Q: The target is a DUF424 domain-containing protein from Parvarchaeum.

Target sequence: MAFSMKIHNKGESNEIIAVCDSALLGKTLNDDEKEIEFLVSPDFYGNETLEWDEIKIALIRGSNINIIGNDVVELASKEGIINQNNTIDINGIKHAQVYVI

Starting minibinder: RPPVRVPIRLELPPGLLDESDEELRRAFARALRRALATLRRLAPGERVRVEVTLVMPAVSLAAQERILRVLREAAREQ

This is the structural model for those sequences.
Amino acid sequence: MAFSMKIHNKGESNEIIAVCDSALLGKTLNDDEKEIEFLVSPDFYGNETLEWDEIKIALIRGSNINIIGNDVVELASKEGIINQNNTIDINGIKHAQVYVI
Amino acid sequence: RPPVRVPIRLELPPGLLDESDEELRRAFARALRRALATLRRLAPGERVRVEVTLVMPAVSLAAQERILRVLREAAREQ
Repeated sequence: MAFSMKIHNKGESNEIIAVCDSALLGKTLNDDEKEIEFLVSPDFYGNETLEWDEIKIALIRGSNINIIGNDVVELASKEGIINQNNTIDINGIKHAQVYVI
Repeated sequence: RPPVRVPIRLELPPGLLDESDEELRRAFARALRRALATLRRLAPGERVRVEVTLVMPAVSLAAQERILRVLREAAREQ
């Protein structure tokens, strides 16, 4: 399993860590029932092929996150980073956003 | 001593992100008020880290920065 990650505003209070399953990069997910069109943009999620161990460290240390993909959601849930019950399904693909206030 | 992590799940009406910052802030404040009041009653004096999960898509940095800013403004009013 491979992932892409980009850290926005690194070191600032509004730091956001964006992670996706690498297989989703550049794809547009369409969910007609929810009227969602979701572009998995490399501008936001990066353009990397990283292993989970590096992603995990960043997500555990970080604060605000945005993740998309069934693999990253499953692994992040197992680590207690997110709750799978608090995800949205976009045409079979799970997405989660967590904000620290 | 590390703070207690408190997850809060927010479901918001479709199109709320198209509204003004003030409309968004009011919606967030209303949604947060009940959860934060309950927390303060059940765990008085605890240091807490509130983690808000939004059940809606957001794919741009600008949208997420806006959401984070407005959420924090709404939380400070509580």

All structures and outcomes here are computed predictions, not measurements.

The binder's second strand has R49 against target V100 and hydrogen-bonded to the target's G62 backbone, T53 against target N86, and L54 against target Y99. What does R49E+T53P+L54N do to affinity?

A: It leaves predicted affinity about the same, so the starting design is the current lead. E49 keeps the V100 contact but not the G62 bond, and P53 still touches N86. N54 trades Y99 for target N86, T87 and I88, with hydrogen bonds to the target backbone. Gains and losses may cancel.

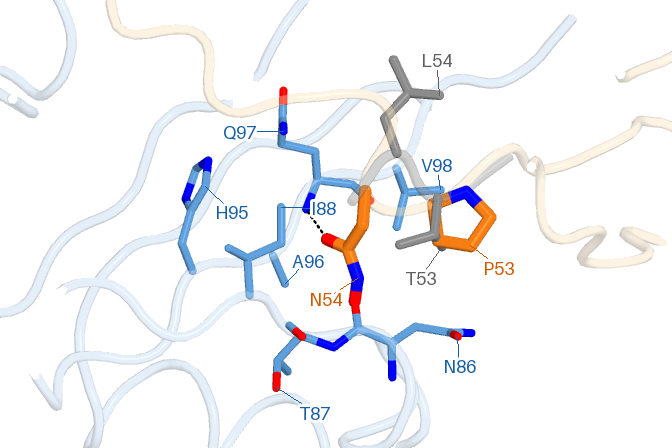
L54N and T53P near target N86, T87, I88 and Q97, with old side chains gray, new ones orange and target residues blue. Each close-up shows one of several predicted models, with close polar atoms joined by dashes; the text counts only contacts that most of the models share.

Q: Q64, in the binder's second helix, touches target F44, N66 and Y99 and hydrogen-bonds to N66. Would Q64T help or hurt?

A: Help, according to the prediction, and this mutant becomes the current lead. T64 keeps only F44, while binder L54 gains contact with target Q97. A shorter side chain may fit here more easily, though the contacts alone don't explain the gain.

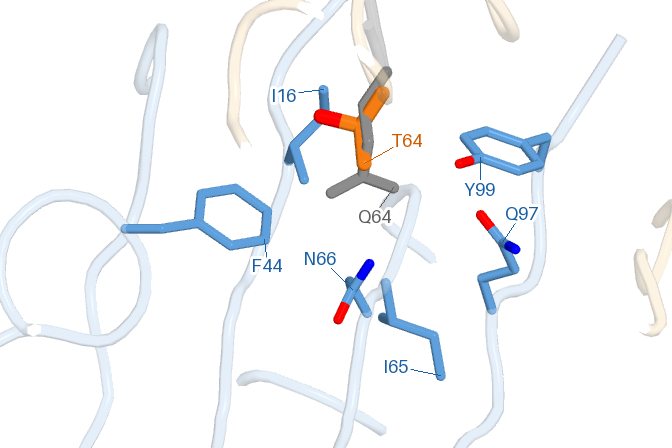
Q64T beside target F44, N66 and Y99.

Q: Binder L61, in the same helix, rests on target H8 and F44. Does L61E weaken the interaction?

A: Yes, the predicted interaction weakens. E61 loses F44 and the binder shifts, with V50 and V52 giving up their backbone bonds to the target and V48 forming one instead. A carboxylate is probably a poor substitute for leucine against an aromatic ring.

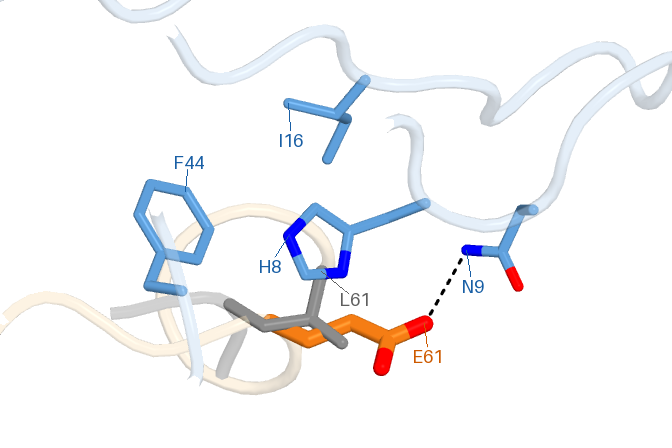
L61E near target H8 and F44.

Q: V59, in the binder loop before that helix, lies against target F38. If we swap in V59G, does the binder hold on any differently?

A: Yes, it is predicted to hold on better, and V59G joins the current lead. G59 only grazes target F38, L39, F44 and Y45, and binder L54 loses its packing against target Q97. Nothing there accounts for the gain, but glycine may let the loop bend more comfortably.

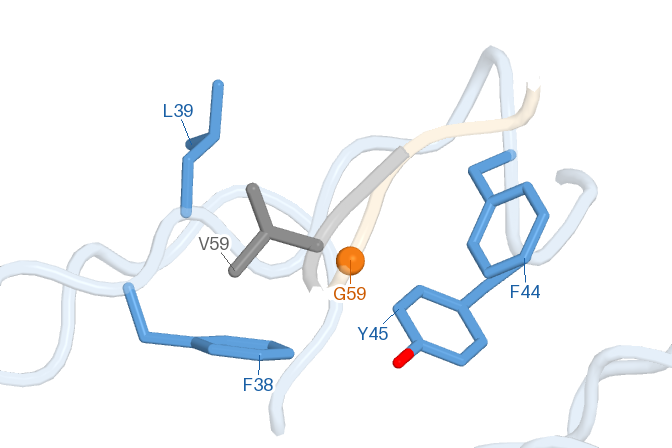
V59G near target F38, L39, F44 and Y45.

Q: Binder V52 pairs backbone to backbone with target Y99 and touches target I101. What does V52Y do to affinity?

A: It sharply reduces predicted affinity. Y52 keeps both contacts, but binder L32, R49 and T53 lose theirs with target I101, G62 and V98, respectively. The site probably needs valine's compact shape, and a large ring may displace its neighbors.

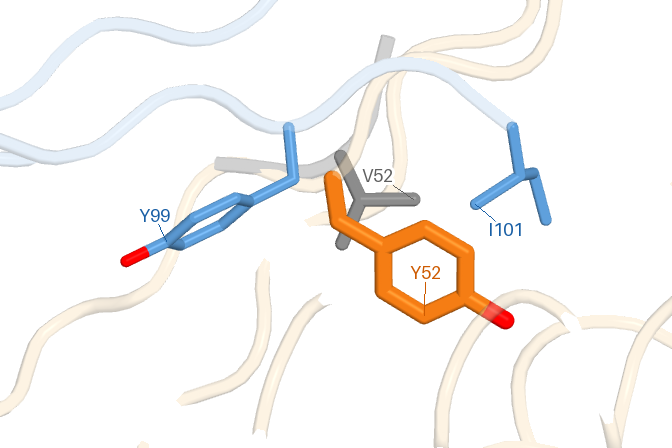
V52Y beside target Y99 and I101.

Q: Binder R49 still reaches target V100 and the G62 backbone. Would R49S help or hurt?

A: Hurt, in the model. Serine loses the G62 bond and hardly reaches V100. The earlier mutant with glutamate here also lacked that bond without suffering overall, so a side chain long enough to lie against V100 may matter more.

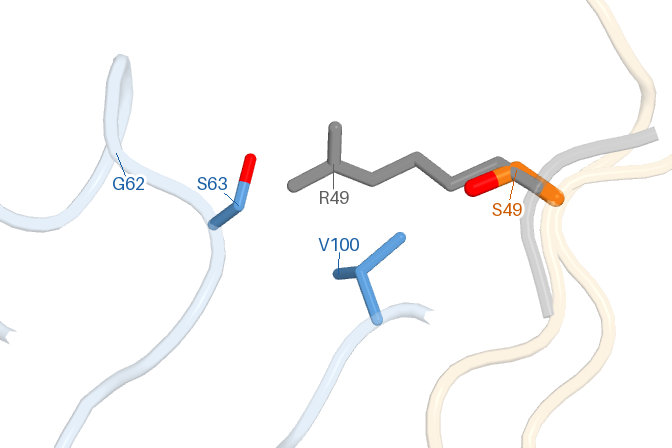
R49S near target G62, S63 and V100.

Q: Binder V52 sits by target Y99 and I101, T64 touches target F44, and E65 hydrogen-bonds to target N9. Does V52M+T64V+E65L weaken the interaction?

A: Yes, the predicted weakening is large. M52 keeps valine's contacts, V64 adds target I16 and Y99, and L65 exchanges the N9 bond for packing on target N14 and I16. More nonpolar contact is evidently no guarantee. Position 52 is a suspect, given the tyrosine result, but the three effects can't be separated.

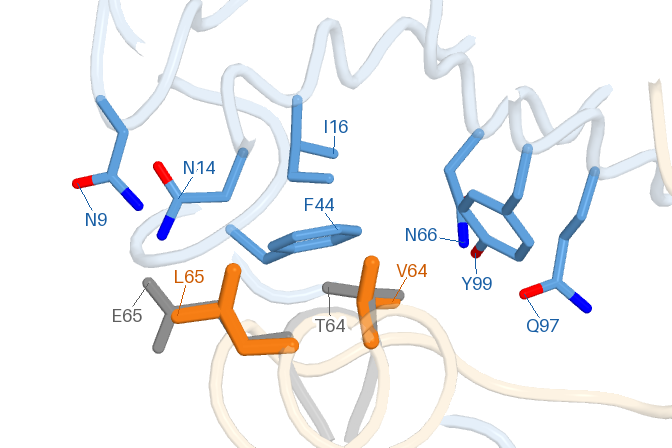
T64V and E65L near target N9, N14, I16, F44 and Y99.

Q: L68, in the binder's second helix, nestles against target N14, N64 and Y99. With L68Q, does the binder hold on any differently?

A: Yes, its predicted hold loosens. Q68 gains a hydrogen bond to the target's S13 backbone but loses N64. That bond probably doesn't repay the cost of partly burying an amide where leucine fitted.

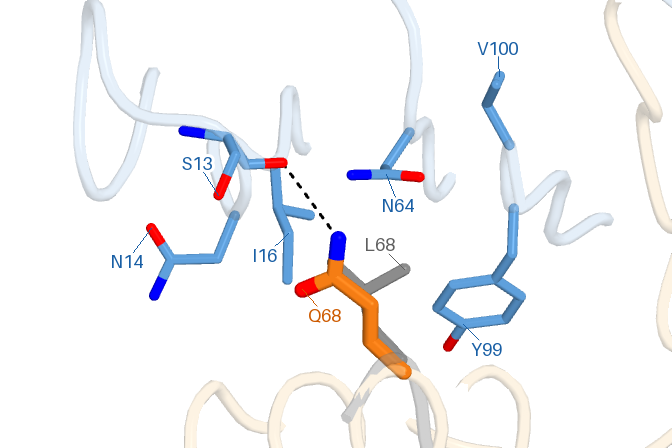
L68Q among target S13, N14, N64 and Y99.

Q: Binder R49 contacts target G62 and V100, and A58's backbone hydrogen-bonds to target N66 and H95. Binder R72 bonds to the target backbone at S13 and V100 and lies against I101. What does R49K+A58R+R72A do to affinity?

A: It reduces predicted affinity by a wide margin. K49 keeps only V100, R58 loses the H95 bond, and A72 loses both hydrogen bonds and scarcely touches I101. Removing the arginine that ties the helix to the target's final strand is a plausible cause, though this mutant doesn't isolate it.

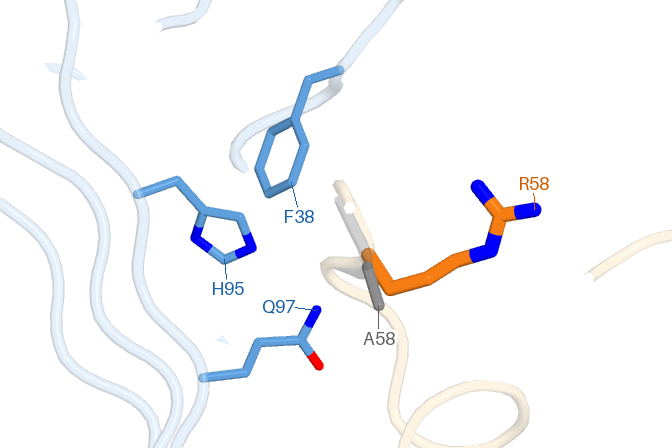
A58R near target F38, H95 and Q97.

Q: Binder E65 hydrogen-bonds to target N9. Would E65Q help or hurt?

A: Neither, really, in the prediction, so the current lead stands. Q65 keeps the N9 bond and adds hydrogen bonds and packing with target N14. The negative charge seems dispensable, and the extra bonds may merely replace ones made with water.

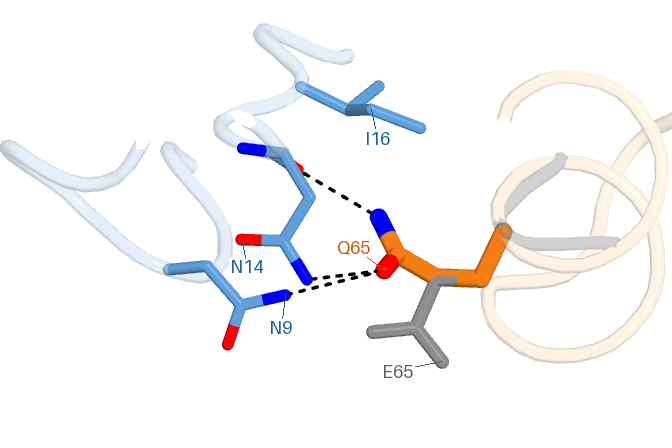
E65Q near target N9, N14 and I16.

Q: Back to binder V52, beside target Y99 and I101. Does V52P weaken the interaction?

A: Yes, it greatly weakens the modelled interaction. P52 keeps both contacts, but binder V50 loses its backbone bond to target I101, and R49 its bond to target G62. Proline lacks a backbone NH and tends to distort strands. With tyrosine and methionine also appearing in poor mutants, valine's small, branched, strand-favoring side chain looks hard to replace.

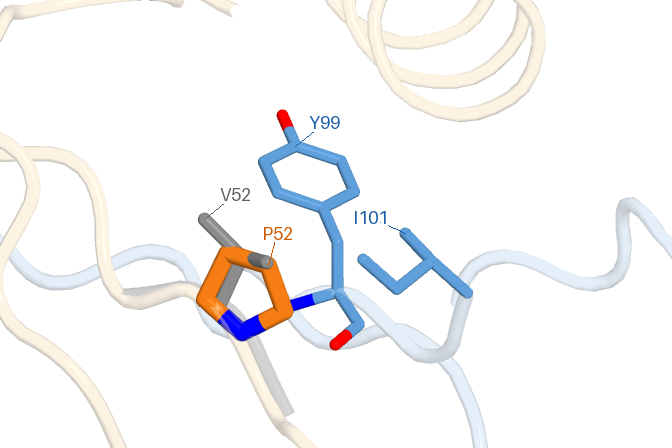
V52P beside target Y99 and I101.

Q: Binder L61 rests on target H8 and F44. If we swap in L61I, does the binder hold on any differently?

A: Not really; the predicted hold is much as before, and leucine stays. Isoleucine keeps both contacts. Set against glutamate, this suggests that nonpolar character matters more here than exact shape.

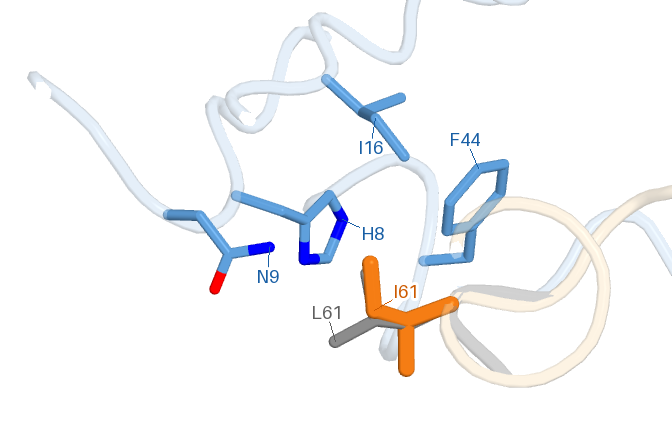
L61I beside target H8 and F44.

Q: R9, in the binder's first strand, hydrogen-bonds to target N86. Binder L54 pairs with the target's Q97 backbone and touches Y99, while S60 grazes target F44. What does R9K+L54F+S60Q do to affinity?

A: It reduces predicted affinity. K9 touches N86 without the hydrogen bond, F54 has no lasting target contact, and Q60 still only grazes F44. Losing the strand pairing at 54, which the earlier asparagine preserved, may be responsible, but R9K could contribute.

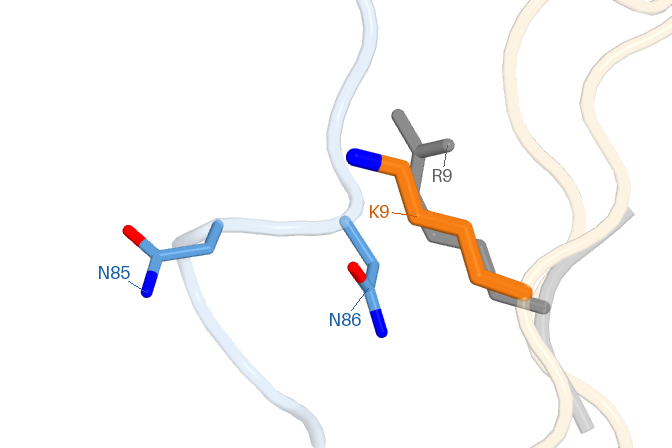
R9K near target N85 and N86.

Q: Binder E51 skims target V98, Y99 and V100, T53 touches target N86 and V98, and A75 touches target I101. Would E51V+T53Y+A75R help or hurt?

A: Help, by the prediction, and all three replacements enter the current lead. Y53 extends to target I82, while V51 and R75 touch much the same residues as before. Binder R9 gains a bond to the target's N85 backbone, L54 regains packing on target Q97, and R49 loses its G62 bond. Tyrosine may cover more nonpolar surface and valine may steady the strand, but neither can take the credit alone.

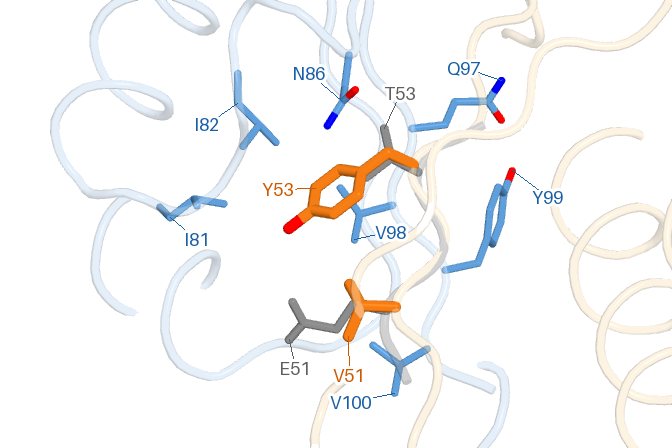
T53Y and E51V near target I82, N86, V98, Y99 and V100.

Q: Binder E22 has no lasting target contact, V50 pairs with and packs against target I101, and V55 touches target N86 and I88. Does E22D+V50L+V55M weaken the interaction?

A: No, the predicted interaction is essentially unaffected, and none is kept. D22 stays out of contact, L50 does what valine did, and M55 adds target T87. Smaller gains appear nearby, while binder R9 loses its bond to target N85, so the changes may offset each other.

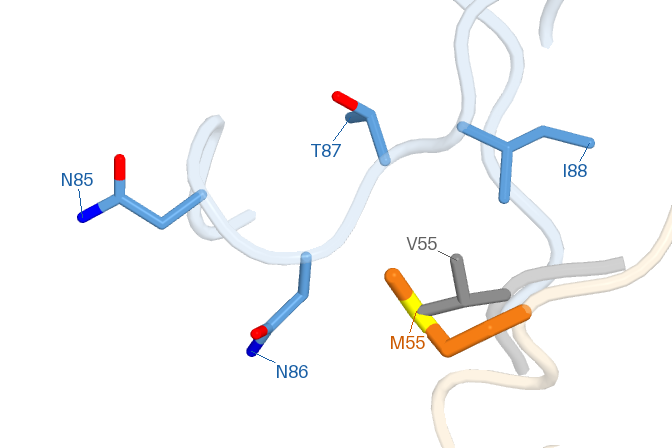
V55M near target N85, N86, T87 and I88.

Q: With V50L alone, at that position facing target I101, does the binder hold on any differently?

A: Not really; the prediction is about the same, so valine stays. L50 keeps the backbone bond and packing, and binder V52 now also packs against target Y99. There seems to be room for a slightly larger side chain, with no clear reward.

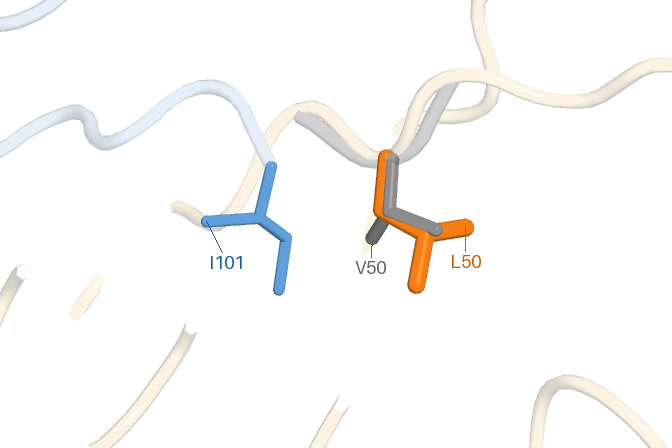
V50L beside target I101.

Q: I67, in the binder's second helix, leans on target Y99. What does I67T do to affinity?

A: It leaves predicted affinity about where it was, and the current lead is unchanged. T67 still touches Y99, perhaps because threonine keeps a branched shape and a methyl group.

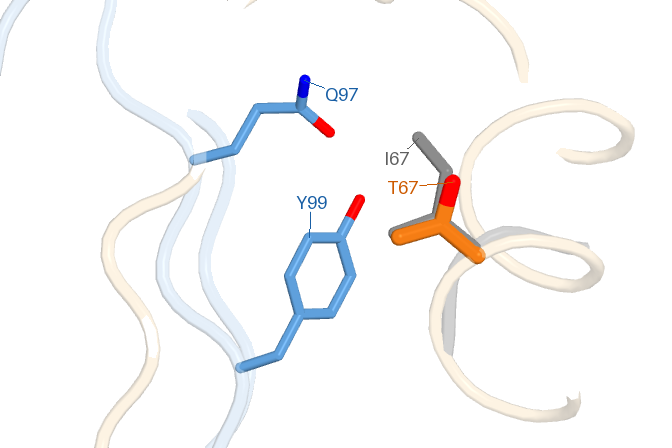
I67T near target Q97 and Y99.

Q: Which design is best overall?

A: The current lead, carrying E51V+T53Y+V59G+Q64T+A75R. It is predicted to bind far better than the start, and its interface is modelled with confidence.

Final sequence: RPPVRVPIRLELPPGLLDESDEELRRAFARALRRALATLRRLAPGERVRVVVYLVMPAGSLAATERILRVLREARREQ

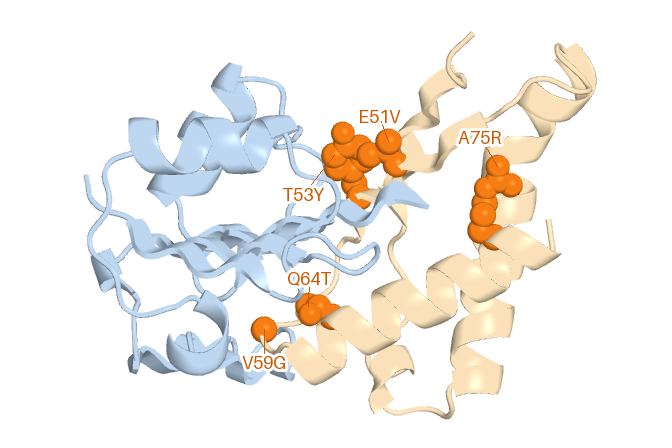
The final complex, target pale blue and binder pale orange, with side chains that differ from the start as orange spheres.

Q: What does this target want from a binder?

A: The predictions favor a strand paired with the target's final strand, through binder positions 50, 52 and 54 opposite target I101, Y99 and Q97. They prefer valine at 52, accept valine or leucine at 50, and suggest a long side chain at 49 to reach target V100. Tyrosine at 53 is favored in company with V51 and R75.

In the binder's loop and helix, they favor glycine at 59, leucine or isoleucine at 61 and threonine at 64 against target F44, and leucine at 68 against target Y99. Glutamate or glutamine suits 65, and 67 tolerates threonine. R72 looks worth keeping, though that evidence comes from a combined mutant.

They disfavor bulk or proline at 52, serine at 49, a negative charge at 61, glutamine at 68 and, less certainly, phenylalanine at 54. Preserving the strand pairing and nonpolar fit appears to matter more than adding hydrogen bonds.